Side-chain edits in a minibinder against RimM

The target was ribosome maturation factor RimM from Bacillota.

Target sequence: MKEYIKVGKIVNTHGVKGCLKCIPLTDDMERFDELEYVYTEKDNKKRKIKNVWYRKGLVYLELEDINDMDAAESLRNTFISIYEDQLRELPEGSYYLFDLEGMEVYSDLGEYIGKISEIYQTGANDVYEVVDKNKSYLIPAVKEVVKEVSVKEKKMVIHVIEGLLE

Starting binder sequence: GYRRMEFPYGISVDIPYDKENKEGMERVVRELVRQMAEKRRELGVKDEKELERMRRQLIRDVLAVMEGVKSLQLSAELRSLLMREIEKQ

Backbone model:
């Protein structure tokens, strides 16, 4: 079943063209950049996000059909929600960069290798920089090497081929 | 076989057309690291954020050169060589 998740609270209007000033209800404020639409809970309407920006810990949203101050004011003190499936599904073996950053990396023998500190996007495959103390490794995102990824646990398991960690 | 490629910071290197040429590709990695280290010293870069930016650019440059290397093992060895050479600097 889809979860319906509150992601913002409309606390004020901004300007005269219907912009909504919102307190984000998630730890990841930039999540709004990946959304195509949200639901205004007052009327349970699906509304396309026309523009989003951030200032001083607040999210500013311009939404479809909220085009003047009266429309925006009618939504004050109400919530903005999404269904959890609105985050785009990725092909199997593909991940959002924000889900990979800081992920702990282990070998398939259980040895800790480090945390993902940077991701390099190349034409062929992504390459993860994995750091442990003063050592850095470059791990290619290929099936022969990356065996398991758990976004929920922030954990990756790799198969260490000859040359990989030398 | 070789062609010249140019990279940020005025760095250039001759790259084998045959990307499976292990010795040639190892030379490219070492030369890119050497030139970046030399450029860093020439510019007198001391700011830690700028040093990290140059390091990340070097990594991107080497990964771009390695695009087309088909051997999984050669690719792994070249990436490891890169990180060892960076550590020496």

All structures and binding effects described here were predicted, not measured.

The first step was R79I, in binder helix 3, where Arg79 lay against target Leu138 and Pro140 and hydrogen-bonded to the Leu138 backbone. Predicted binding was much weaker, so the starting sequence remained the working design. The variant could not be placed reliably on the target. Isoleucine cannot make that hydrogen bond, and its short, branched side chain may also have lacked the necessary reach.

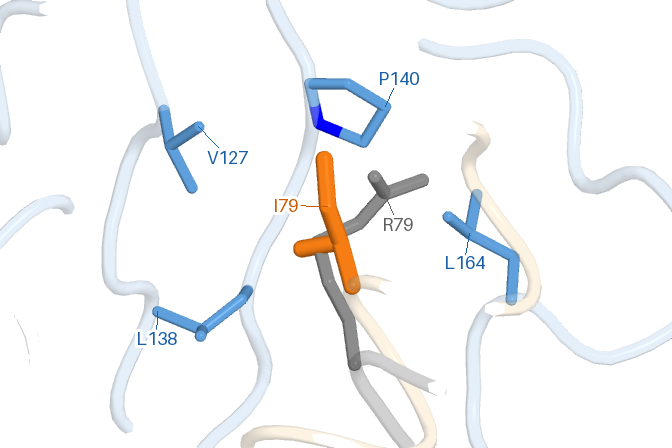
R79I, with the old side chain in gray, the new one in orange, and target Val127, Leu138, Pro140 and Leu164 in blue. Dashes in these pictures mark polar contacts in a single prediction; the text follows the consensus of the predictions, so the two can differ.

R55Y replaced an arginine in binder helix 2 that formed a salt bridge with target Glu129. The result was a predicted loss, and the edit was dropped. Tyr55 found no lasting contact, although binder Glu67 gained a hydrogen bond to the backbone of target Ala124. That bond apparently could not make up for the missing charge pair.

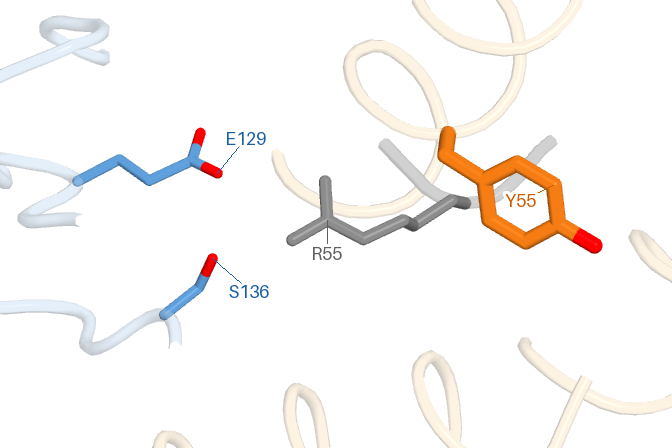
R55Y beside target Glu129 and Ser136.

Next came L63W, at a helix 2 leucine that nestled against target Tyr120, Thr122 and Val127. Predicted binding fell sharply relative to the working design, and leucine stayed. No dependable binding arrangement emerged, perhaps because the indole ring was too large for the space among those residues.

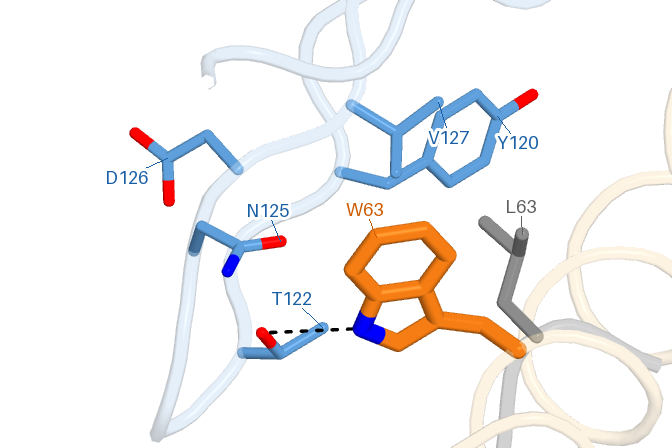
L63W with target Tyr120, Thr122, Asn125, Asp126 and Val127.

R55A returned to the binder arginine paired with target Glu129. This was a large predicted loss and was not kept. Ala55 had no stable partner, the binder shifted, and its Glu67 lost a hydrogen bond to the backbone of target Gly123. Together with the tyrosine result, this suggested that the salt bridge helped position helix 2.

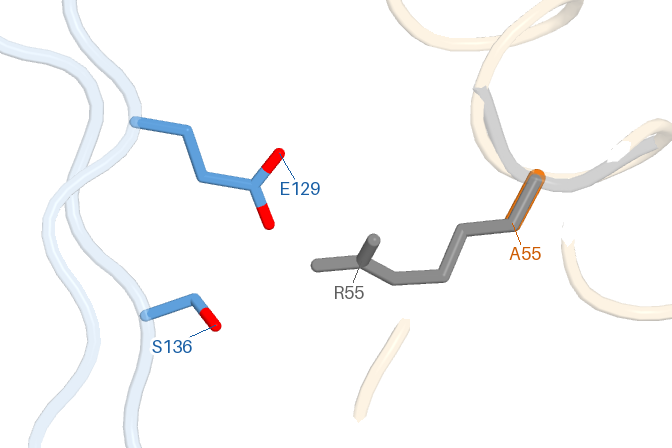
R55A near target Glu129 and Ser136.

S80H changed a helix 3 serine that hydrogen-bonded to the target backbone at Gly163, Leu164 and Glu166. Predicted binding was about the same, and the working design retained serine. His80 kept only the Glu166 interactions. Binder Ala76 also lost contact with target Ile161 and Leu164, and binder Arg84 lost its hydrogen bond to the Glu166 backbone. The contacts did not explain why this cost so little.

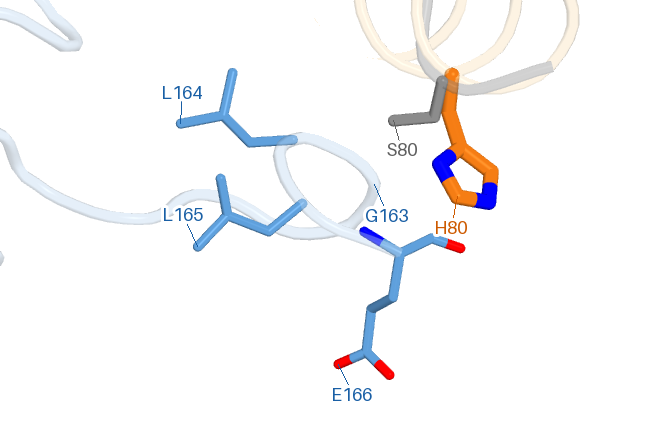
S80H alongside target Gly163, Leu164, Leu165 and Glu166.

In helix 2, I59Y altered an isoleucine resting on target Tyr120 and Leu138. The variant was predicted to bind much more weakly and was set aside. Its position on the target was uncertain, but a long, rigid ring with a polar tip probably fitted poorly where a compact hydrophobic group had been.

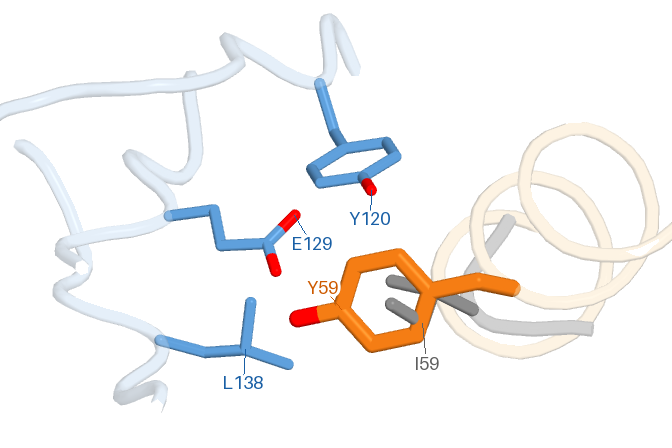
I59Y laid onto the working design's pose, with target Tyr120, Glu129 and Leu138.

I59W put tryptophan in place of the same isoleucine, over target Tyr120 and Leu138. A large predicted loss followed, so Ile59 remained. Again there was no trustworthy model of the complex. The two aromatic results pointed to limited room at this position.

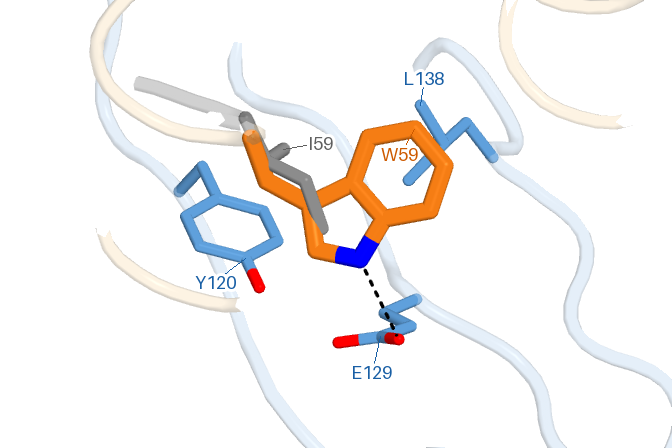
I59W with target Tyr120, Glu129 and Leu138.

The following step, M83S, changed a helix 3 methionine that touched target Ser136 and Leu138. Predicted binding was far weaker, and the edit was discarded. No clear binding mode was found. Serine was probably too small and polar to cover Leu138 as methionine had.

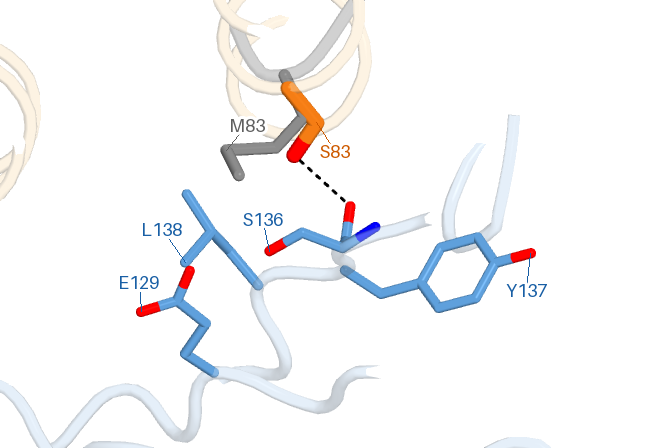
M83S near target Glu129, Ser136, Tyr137 and Leu138.

L72Y replaced a helix 3 leucine lying against target Glu144 and Ile161. Predicted binding weakened, leaving the working design as it was. Tyr72 only grazed Glu144, and binder Glu67, Gln73 and Ala76 lost their respective contacts with target Gly123, Glu162 and Leu164. The ring may have failed to settle onto Ile161 and disturbed the surrounding fit.

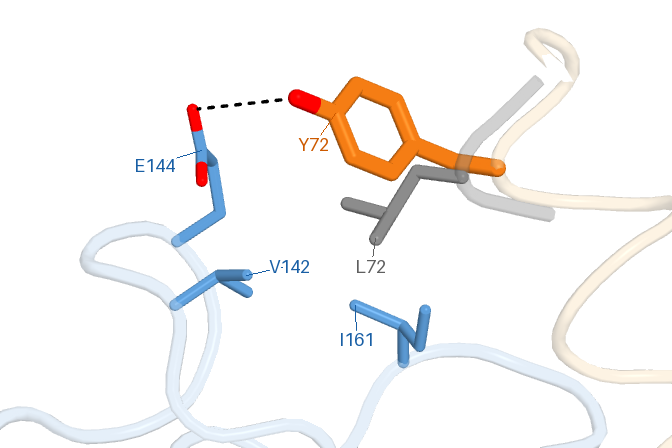
L72Y beside target Val142, Glu144 and Ile161.

L58A shortened a helix 2 leucine that had no consistent contact with the target. It brought a large predicted loss and was not carried forward. The complex could no longer be modelled with confidence, which the interface contacts did not explain. Leu58 may have supported the binder's own fold.

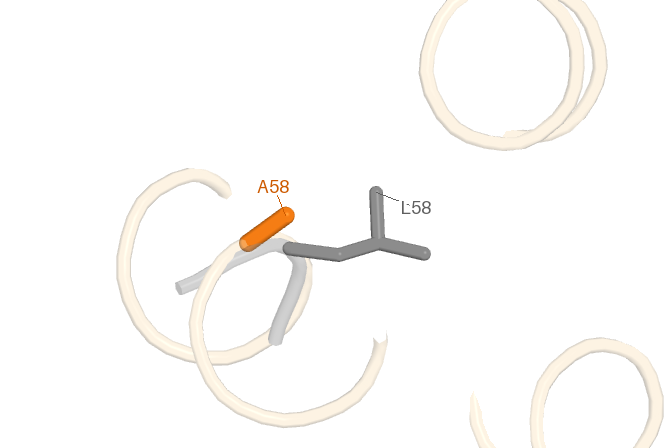
L58A laid onto the working design's pose, with no target residue close enough to draw.

In the loop between binder helices 2 and 3, E67Y replaced the glutamate that hydrogen-bonded to the backbone of target Gly123. Predicted binding dropped steeply, and glutamate was retained. The variant had no convincing placement on the target. The lost bond need not have been the cause, since a bulky ring could also have crowded the target or distorted the binder's loop.

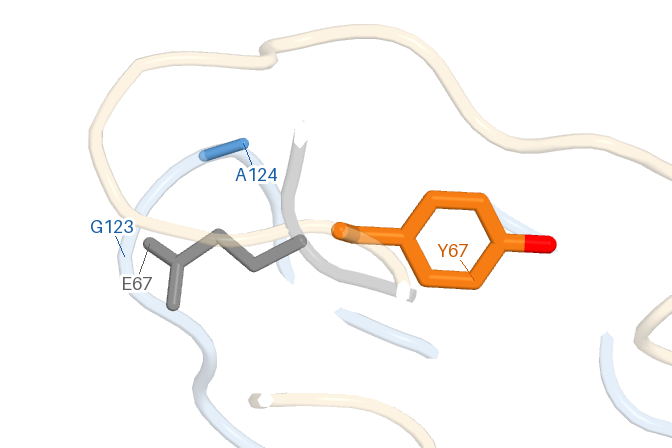
E67Y laid onto the working design's pose, near target Gly123 and Ala124.

A76V enlarged a helix 3 alanine that sat against target Ile161, Gly163 and Leu164. Predicted binding was stronger, and this variant became the working design. Val76 touched the same residues, so its extra methyl groups probably filled that hydrophobic patch more completely. Elsewhere, binder Arg60 reached target Thr122, and binder Gln73 exchanged packing against target Glu162 for a hydrogen bond to its backbone. Binder Glu67 and Arg79 lost their hydrogen bonds to target Gly123 and Leu138, respectively, while still touching those residues.

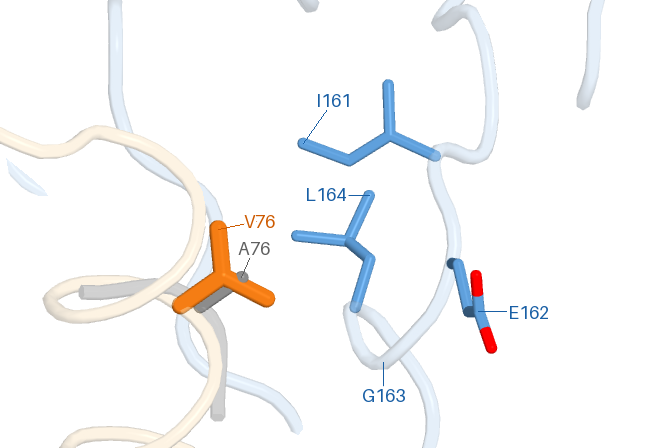
A76V with target Ile161, Glu162, Gly163 and Leu164.

On that background, R79M replaced the binder arginine that now simply rested on target Leu138 and Pro140. This gave a predicted gain, and the edit joined A76V in the working design. Met79 kept both contacts and added target Val127. Binder Arg60 left target Thr122 and formed a salt bridge with target Glu118, while binder Glu67 lost its contact with target Gly123. A flexible, uncharged chain probably suited this nonpolar surface better than arginine and reached where isoleucine could not. Isoleucine was tried only with Ala76, however, so that comparison was imperfect.

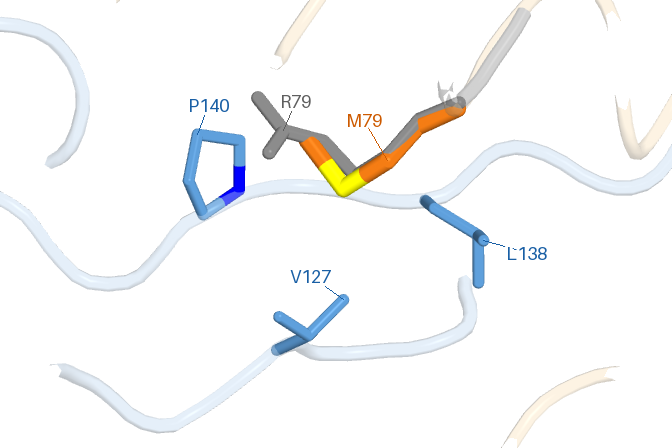
R79M beside target Val127, Leu138 and Pro140.

R56K changed a helix 2 arginine that lay against target Glu118 and Tyr120 and formed a salt bridge with the glutamate. Predicted binding hardly moved, so Arg56 stayed. Lys56 no longer touched Tyr120 but preserved the Glu118 interactions, suggesting that either positive side chain could serve here.

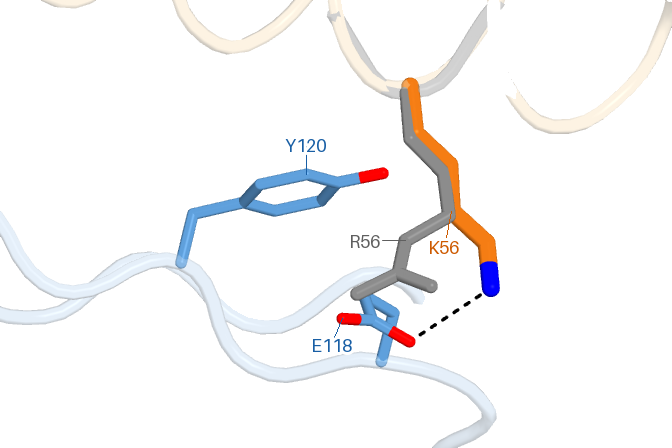
R56K with target Glu118 and Tyr120.

E87R reversed the charge of a helix 3 glutamate that, in the working design, formed a salt bridge with target Lys135. There was no clear predicted gain or loss, and the edit was not adopted. Arg87 only brushed target Asn134, Lys135, Ser136 and Glu166. The salt bridge probably contributed little, as is common for charge pairs exposed to water.

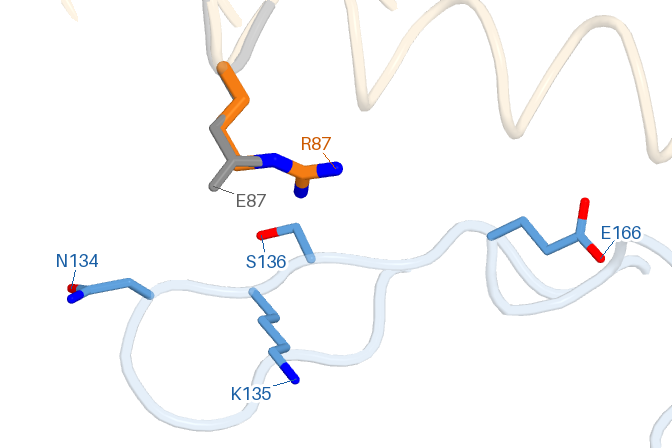
E87R near target Asn134, Lys135, Ser136 and Glu166.

S80Y revisited binder Ser80, which now hydrogen-bonded to the backbone of target Gly163 and Leu164. Predicted binding was essentially unchanged, and serine was kept. Tyr80 instead leaned on target Tyr137, Leu165 and Glu166, while binder Val76 picked up target Pro140 and binder Met83 picked up Tyr137. Binder Arg84 lost its hold on Glu166 and came close to the like-charged target Lys135. The added packing may have roughly offset the lost hydrogen bonds and that repulsion.

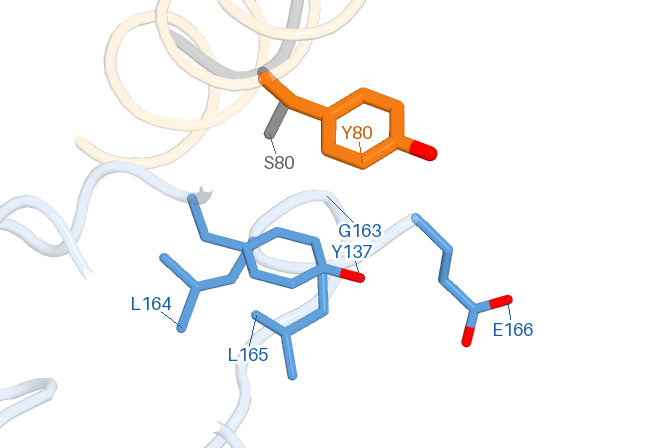
S80Y with target Tyr137, Gly163, Leu164, Leu165 and Glu166.

The best design overall carried A76V and R79M. Its predicted binding was much stronger than that of the start, and its interface was modelled with confidence.

Final binder sequence: GYRRMEFPYGISVDIPYDKENKEGMERVVRELVRQMAEKRRELGVKDEKELERMRRQLIRDVLAVMEGVKSLQLSVELMSLLMREIEKQ

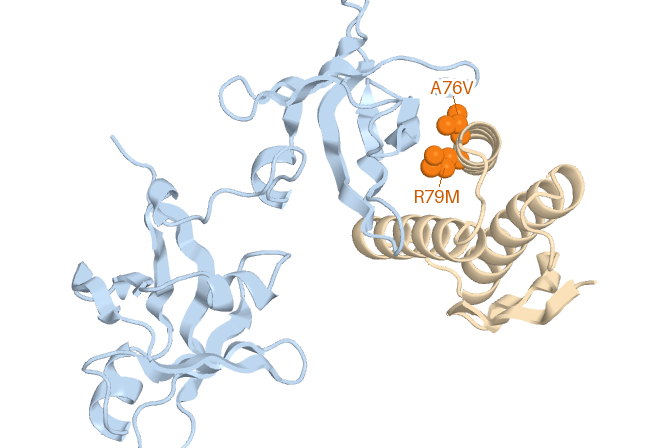
The whole final complex, with the target in pale blue, the binder in pale orange, and binder Val76 and Met79 as orange spheres.

Taken together, the predictions favored a binder that laid nonaromatic hydrophobic side chains from two helices across target Tyr120, Val127, Leu138, Pro140, Ile161 and Leu164. Binder helix 2 supplied Ile59 and Leu63, and helix 3 supplied Leu72, Val76, Met79 and Met83. Shape appeared to matter as much as hydrophobicity, with valine preferred over alanine at 76 and long, flexible methionines preferred at 79 and 83.

Around that core, the predictions favored arginine at binder position 55 to pair with target Glu129, and accepted arginine or lysine at 56, opposite target Glu118. Binder positions 80 and 87 tolerated the replacements tried. Binder Leu58 and Glu67 were worth keeping even though neither held a steady target contact in the final design. The predictions argued against large aromatic rings at binder positions 59, 63, 67 and 72, removing the charge at 55, isoleucine at 79, and trimming 58 or 83 to a small side chain.